Scientist: The target is a PIN domain-containing protein from Gammaproteobacteria: MISIDTNILVRVLTGDDKEQAAKAKRLFLDEHIYITKTVVLETEWVLRYAYAFSAAAIAGAFVKLLGQQNVTVEDTLHVAEATKLLQKGLDFADALHLICSQNHTFVTLDKKLKTKADNAGLETVRLL

The starting binder is a nanobody, numbered sequentially along its chain: EVQLVESGGGLVQAGGSLRLSCVASGITLSNDILAWYRQPPGNERDWVATILEGGTAYADSVKGRFTVSRDNAKNTLYLQMNSLEPEDTATYYCWDVDNDIWGQGTLVTVSS

Here is the predicted structure of the unmutated complex.
């Protein structure tokens, strides 16, 4: 099992550099792939900021990635739940923070985040 | 037999438009990550655009002029090219990134 960086994952998801994408695709065909949740987080930001993909496109790419038998994502259930929240309009970083914190009180100064978390049924969020 | 076939290339004057097609046989393109590349004479293949379910991305040199789309019923990927410039002259290739399959290419020549 090998762990990959954000650049490898972005190459596979976009195909925007033929040599690097071909090498990255070969790796996905030949190996069992481990992806950290921080790489998933960084990948979301790169796809949104650098490539202007919509939340729906990014969520769809992550659902497809999570469904591959040769791919293991760190905290798979948390990443899957954060991906669902992304589809519902939450910022992915916020969603991942909240899901990973659900056994604790999550304290925020962001009123909009508190409102979105309440609407999603996340009862562990407190506005400071 | 798995095949991608590009068409729609040709000679066009600067400022003109062309629509390229890429028809797949032997595979289904729906939900695949698909890309257009181009190879200018004497150069390497350069990325042009990518389409995936729910999203598209473009190289800076073609943003606002080119549009990638797909028709799943026809199993076809499209590239609409507007406001063509002489530097857009190249052989254009489609690539199914998920299956690692390339088309044979279609030549676009833009005259000044």
């Amino acid at each position: 099992m090998i762990s990959i960086d954000t650049n490898i994952l972005v190459r596979v998801l976009t195909g925007d550099d033929k040599e690097q994408a071909a090498k990255a695709k070969r790796l996905f065909l030949d190996e069992h792939i481990y992806i950290t949740k921080t790489v998933v987080l960084e990948t979301e930001w790169v796809l949104r900021y650098a490539y202007a993909f919509s939340a729906a496109a990014i969520a769809g790419a992550f659902v497809k990635l999570l469904g591959q038998q040769n791919v293991t994502v760190e905290d798979t259930l948390h990443v899957a739940e954060a991906t669902k929240l992304l589809q519902k309009g939450l910022d992915f970083a916020d969603a991942l923070h909240l899901i990973c914190s659900q056994n604790h009180t999550f304290v925020t100064l962001d009123k909009k985040l508190k409102t979105k978390a309440d609407n999603a049924g996340l009862e562990t969020v407190r506005l400071l | 037999e798995v095949q991608l076939v590009e068409s729609g290339g040709g000679l066009v004057q600067a400022g003109g438009s062309l629509r390229l097609s890429c028809v797949a046989s032997g595979i289904t393109l729906s939900n695949d990550i698909l890309a257009w590349y181009r190879q200018p004479p004497g150069n390497e293949r350069d990325w042009v655009a990518t389409i995936l379910e729910g999203g598209t991305a473009y190289a800076d040199s073609v943003k606002g002029r080119f549009t990638v789309s797909r028709d799943n019923a026809k199993n076809t990927l499209y590239l609409q090219m507007n406001s063509l410039e002489p530097e857009d002259t190249a052989t254009y290739y489609c690539w199914d990134v998920d299956n690692d399959i390339w088309g044979q290419g279609t030549l676009v020549t833009v005259s000044s």

Where does it sit?

Colleague: Against target helices bearing L13, T14, K18, K25, A57 and K64, and loops bearing G15 to D17 and F53. All three CDRs and several framework residues take part. The structures are predictions and the binding outcomes are computed from them, not measured.

Scientist: What does L52N do in the binder's CDR2?

Colleague: Predicted affinity decreases. Leucine rests against target F53 and A57, while the variant has no reliable pose. Losing that nonpolar contact may be costly in this background.

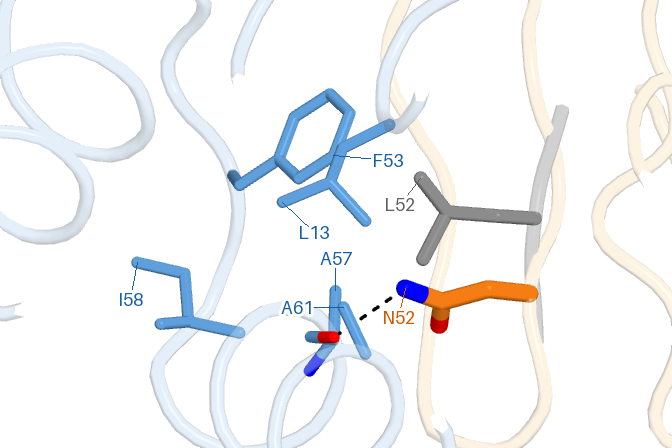
L52N near target F53 and A57, with the old side chain gray, the new one orange and target residues blue. Dashes in these pictures mark polar contacts in a single prediction; some don't hold up in repeat predictions, and the text doesn't count them.

Scientist: And T50H, G55I and A57Y together, all in CDR2?

Colleague: The modelled interface deteriorates, and the pose becomes uncertain. Binder T50 hydrogen-bonds to the target's T14 backbone, G55 grazes the surface, and A57 meets target Y51 and F53. Each swap adds bulk, so crowding is plausible, but none can be singled out.

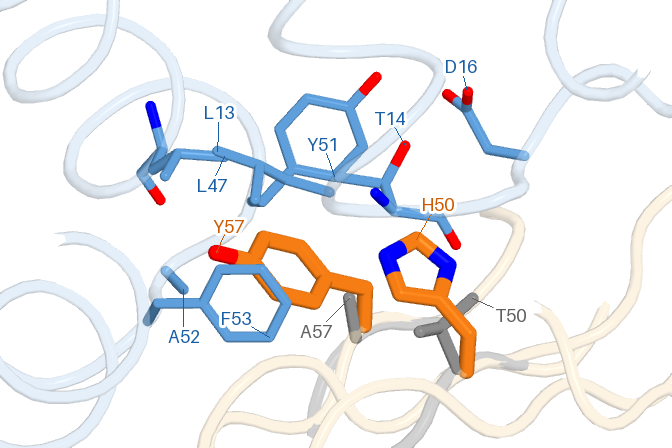
T50H and A57Y, overlaid on the earlier pose, near target T14, Y51 and F53.

Scientist: What about V97E in CDR3?

Colleague: It is predicted to diminish binding. Valine lies against target G15, and the glutamate variant finds no convincing placement. A charge probably suits this close backbone contact poorly.

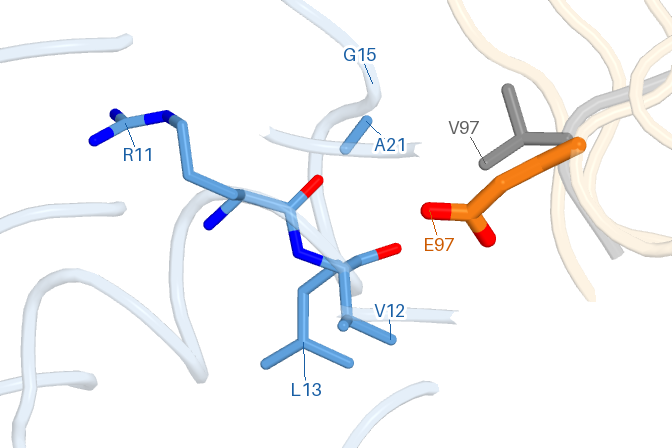
V97E near target V12, L13 and G15.

Scientist: Suppose the binder takes A57G with V97F?

Colleague: The modelled interaction gets weaker, with no dependable pose. Glycine removes the methyl facing target Y51 and F53, while phenylalanine brings a large ring to the spot beside target G15. Either could be responsible.

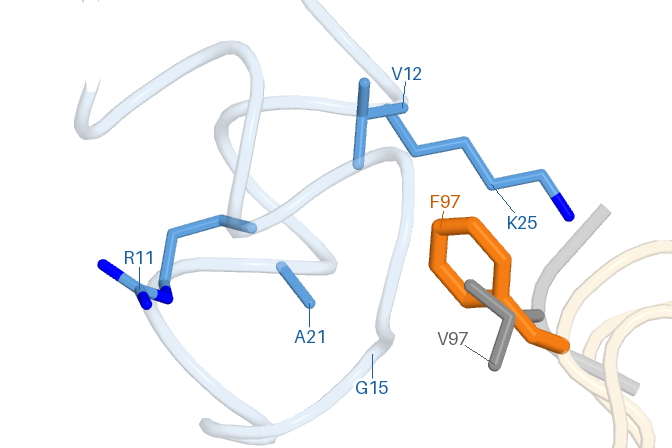
V97F near target V12, G15 and A21.

Scientist: How about N31G in CDR1, with L52F and E53D in CDR2?

Colleague: Predicted affinity decreases, and the binder's placement is unclear. In the starting design, N31's backbone bonds to target K64, L52 meets target F53 and A57, and E53 only brushes target A57. Added flexibility or bulk might interfere, but the effects are inseparable.

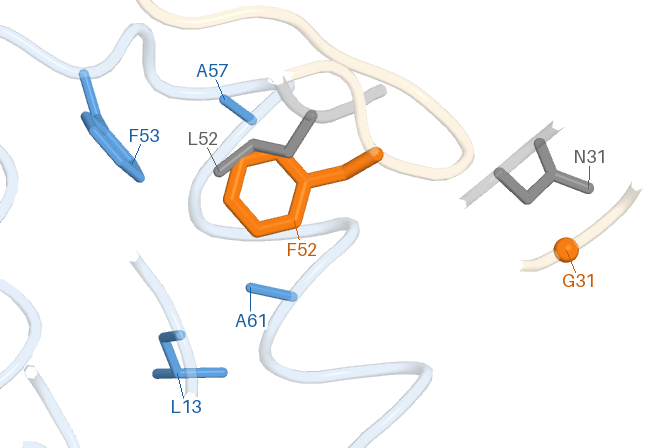
L52F and N31G with target L13, F53, A57 and A61.

Scientist: And I33L alone, in CDR1?

Colleague: The modelled interface deteriorates. Isoleucine touches target L13, and leucine yields no trustworthy pose. Since they are the same size, branching near the backbone may matter here.

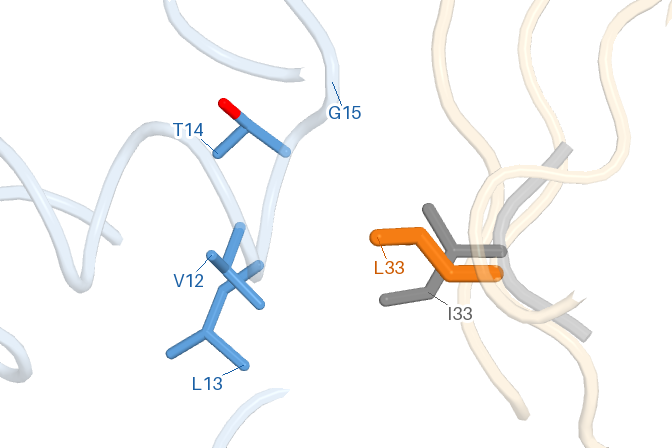
I33L near target L13 and T14.

Scientist: What happens with L52I, T56L and D98W?

Colleague: That combination is predicted to diminish binding and leaves the pose unresolved. It reshapes the contact with target F53 and A57, changes the binder's peripheral T56, and removes CDR3's salt bridge from D98 to target K64. Their shares of the loss are unknown.

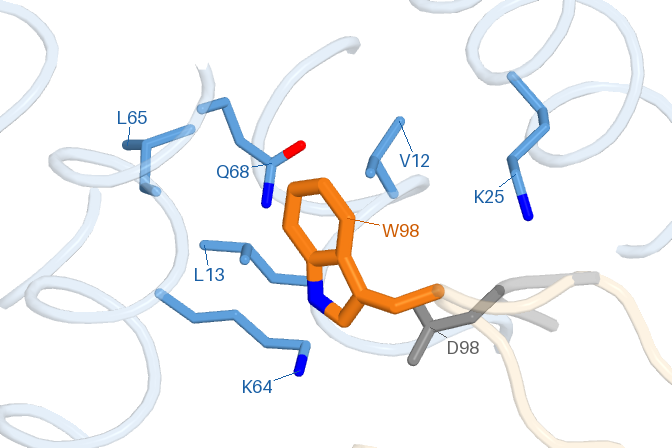
D98W near target K25, K64 and Q68.

Scientist: And D98W by itself?

Colleague: The modelled interaction again gets weaker, without a settled pose. Binder D98 pairs with target K64 and makes a backbone hydrogen bond with target K25. A bulky neutral ring probably fits badly between these lysines. The starting design remains the current lead.

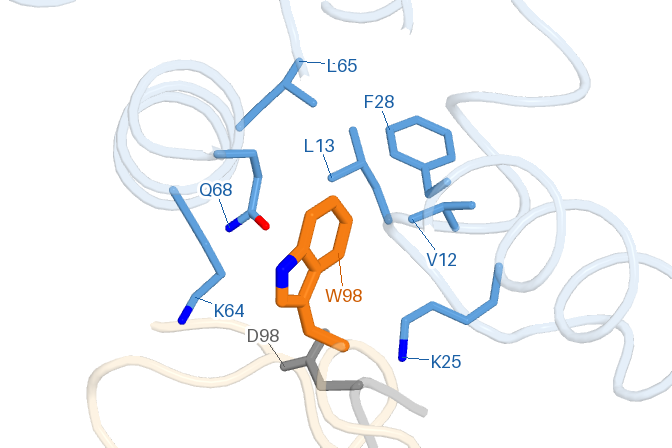
D98W near target K25, F28 and K64.

Scientist: What about the binder's E53F?

Colleague: Predicted affinity increases greatly, making this the current lead. Glutamate hardly reaches target A57, whereas phenylalanine lies across target G60, A61 and K64. Glycine and alanine likely leave a flat patch for the ring, edged by lysine's hydrocarbon stem. Binder L52 also shifts from target A57 to A61, and binder Y37 stops resting against target G15.

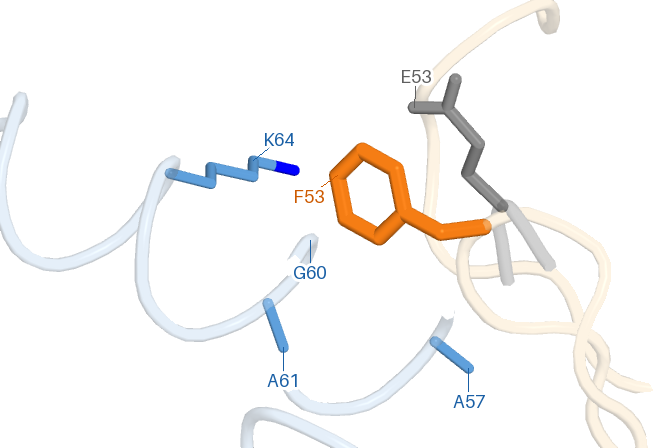
E53F with target A57, G60, A61 and K64.

Scientist: From there, what does V97I do?

Colleague: Predicted affinity is essentially unchanged. Isoleucine meets target G15 just as valine does, so the extra carbon seems tolerated without adding much. The current lead keeps valine.

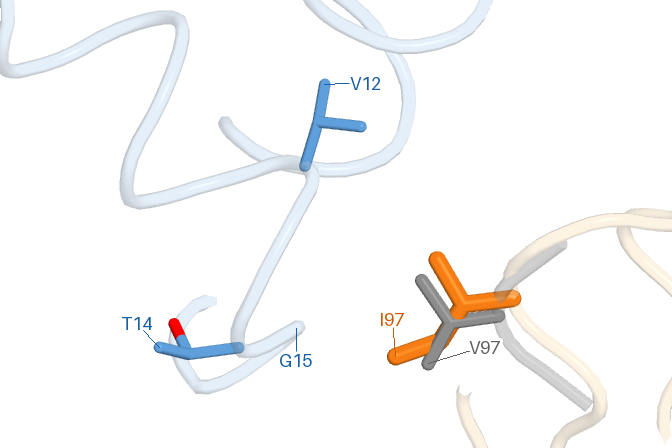
V97I near target V12, T14 and G15.

Scientist: And D100K in CDR3?

Colleague: The modelled interface deteriorates sharply, with no credible pose. Binder D100 has no steady target contact, so contacts don't explain this. Repulsion from the target's positive residues, such as K25, is one possibility.

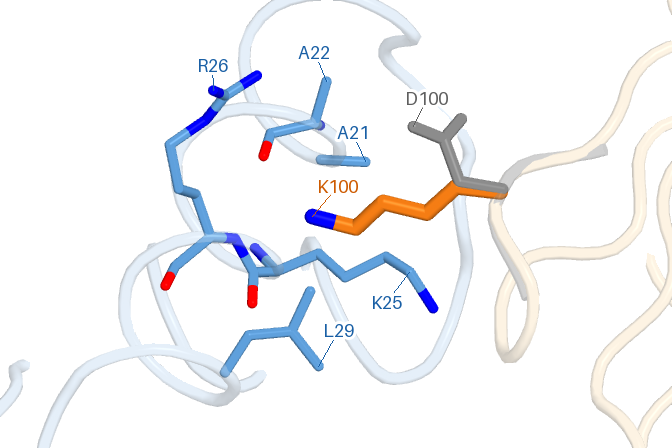
D100K, overlaid on the earlier pose, near target A22, K25 and R26.

Scientist: How do G55P and A57L fare in the binder?

Colleague: They are predicted to diminish binding severely, and the pose is in doubt. Proline restricts the backbone where glycine skims target F53 and A57. Leucine needs more room than alanine beside target Y51 and F53. Either might distort CDR2.

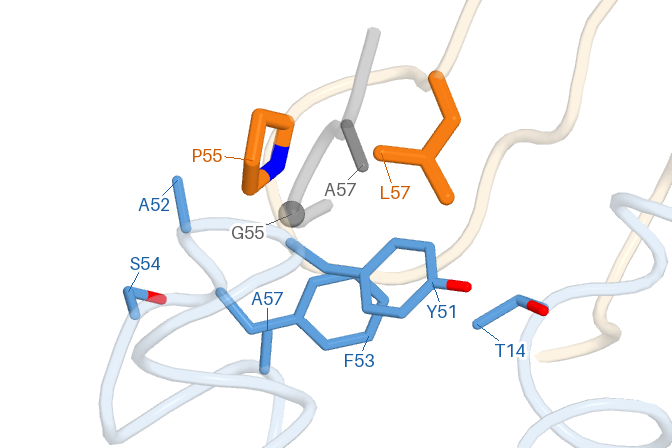
A57L and G55P near target Y51, F53 and A57.

Scientist: What about L52W with V97W?

Colleague: The modelled interaction gets much weaker, and no clear pose emerges. Binder L52 fits against target F53 and A61, and V97 against target G15. Tryptophan may be too large for one or both spots.

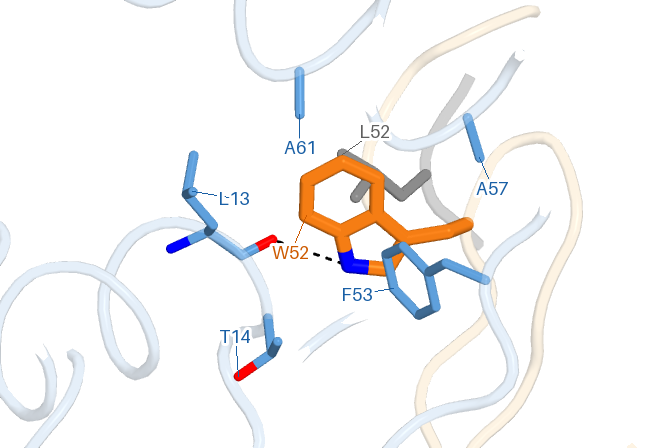
L52W near target L13, F53 and A61.

Scientist: And I33V with L52M?

Colleague: The modelled interface improves, and both swaps enter the current lead. Valine keeps target L13 and adds T14. Methionine keeps target F53 and A61 and adds L13 and A57. A smaller branched residue and a flexible one may fit together better, though neither is isolated.

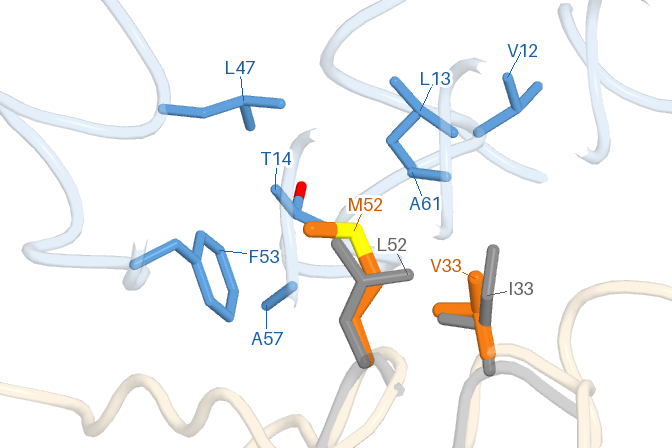
L52M and I33V with target L13, T14, F53, A57 and A61.

Scientist: What follows from N31M, F53W and D98E in the binder?

Colleague: Predicted affinity decreases steeply. M31 loses the backbone bond to target K64. W53 keeps target G60 and K64 but loses A57 and A61, which phenylalanine touches in the current lead. E98 forms salt bridges with target K25 and K64, replacing aspartate's backbone bond to K25. The added charge pairing apparently cannot offset the losses.

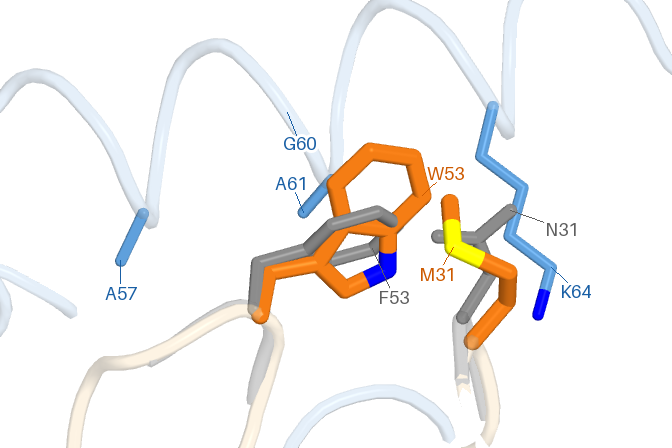
F53W and N31M near target A57, G60, A61 and K64.

Scientist: How about L34V in CDR1, with M52N and V97I?

Colleague: Together they are predicted to boost binding, and all carry into the current lead. N52 gives up methionine's broad nonpolar contact but still touches target F53 and hydrogen-bonds to the target's L13 backbone. I97 stays on target G15, and position 34 has no steady contact before or after. Binder W95 trades target G15 for A22, binder A57 leaves target F53, and binder D32 loses a salt bridge to target K64.

No single swap earns the credit. Asparagine at 52 lowers predicted affinity in the starting design, so its value seems to depend on its surroundings, perhaps the binder's F53.

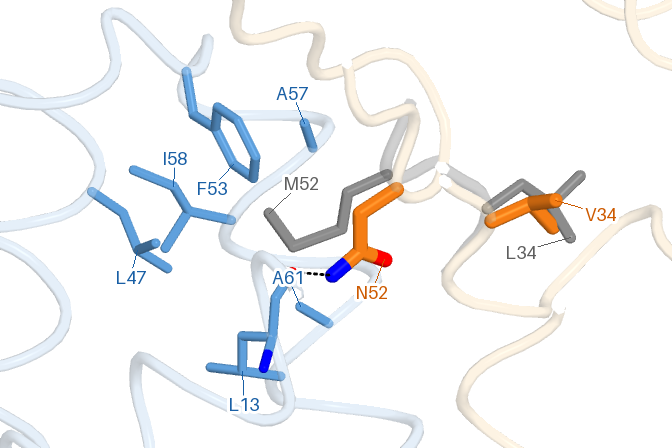
M52N and L34V with target L13, F53, A57 and A61.

Scientist: What does D100Y do?

Colleague: The modelled interaction stays about as strong. Tyrosine reaches target A22 and K25, where aspartate has no steady contact, but extra contact need not raise predicted affinity. The current lead keeps D100.

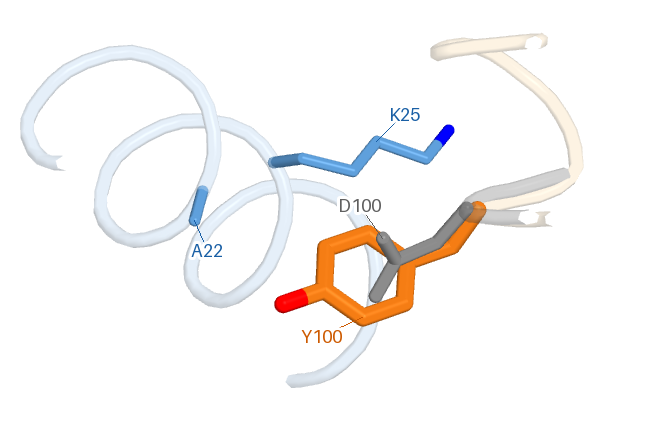
D100Y with target A22 and K25.

Scientist: And G54L in CDR2?

Colleague: The modelled interface deteriorates greatly, leaving no reliable pose. Glycine only just touches target A57, so the loop may need its backbone freedom or lack room for a side chain.

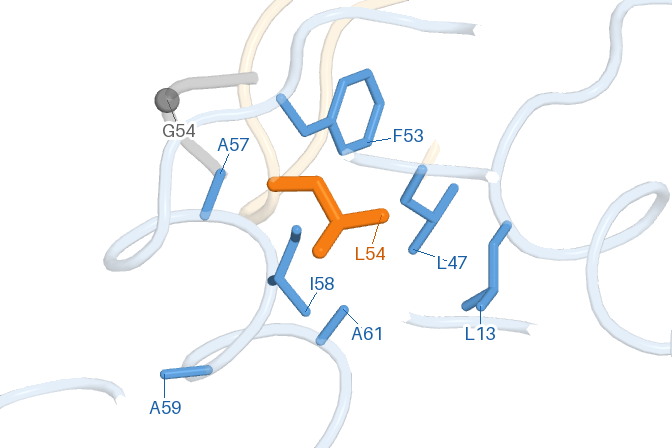
G54L, overlaid on the earlier pose, near target F53, A57 and A61.

Scientist: What about the binder's V33I, F53I and G54I?

Colleague: Predicted affinity decreases drastically, and the placement is uncertain. These swaps enlarge the residue against target L13 and T14, remove the ring from target G60, A61 and K64, and replace the glycine beside target A57. Losing that glycine could suffice, judging by G54L, but the others may contribute.

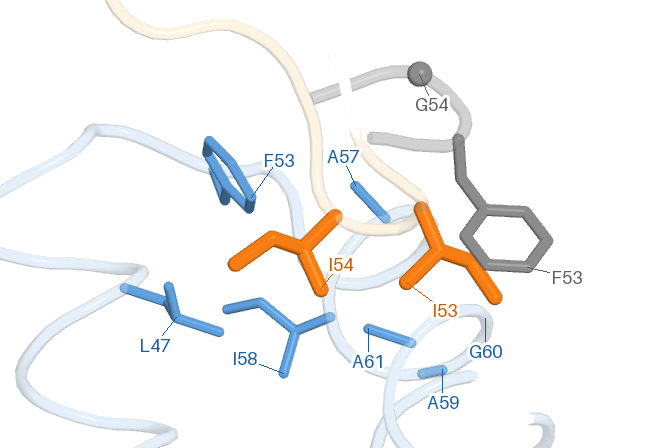
G54I and F53I, overlaid on the earlier pose, near target A57, G60 and A61.

Scientist: Which design is best overall?

Colleague: The current lead, with I33V, L34V, L52N, E53F and V97I relative to the start. Its predicted affinity is far higher, and its modelled interface is confident: EVQLVESGGGLVQAGGSLRLSCVASGITLSNDVVAWYRQPPGNERDWVATINFGGTAYADSVKGRFTVSRDNAKNTLYLQMNSLEPEDTATYYCWDIDNDIWGQGTLVTVSS

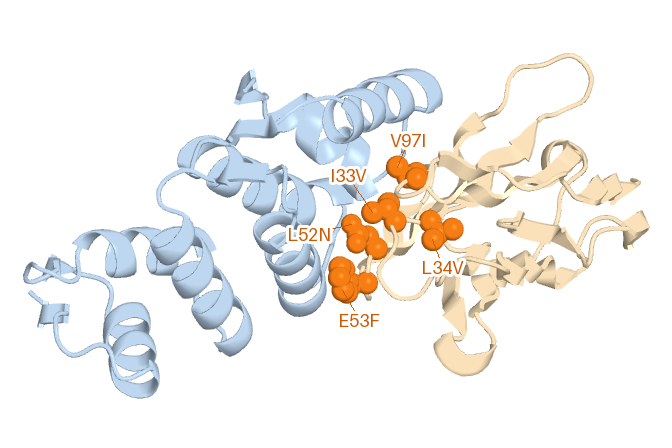
The final complex, with the target pale blue, the binder pale orange and side chains that differ from the start as orange spheres.

Scientist: So what does this target want from a binder?

Colleague: Most clearly, the predictions favor phenylalanine at binder position 53, over target G60, A61 and K64. They favor modest branched side chains at binder 33 and 97, against target L13 to G15, and an acid at 98 for target K64. Position 52 can hold methionine for nonpolar contact or, in the final background, asparagine for a bond to the target's L13 backbone.

The binder's Y37 and T50 bond to the target backbone from T14 to K18, and N31's backbone bonds to target K64. Binder R45, W95 and W102 surround target K18, and W47 covers target D16. Of these, only T50 and N31 are varied, and never alone.

The predictions favor keeping binder G54 and avoiding leucine at 33, glutamate at 97, tryptophan at 98 and lysine at 100. Bulk at binder 50, 55 and 57, and large rings at 52 and 97, also look unfavorable, though that evidence comes only from combined swaps.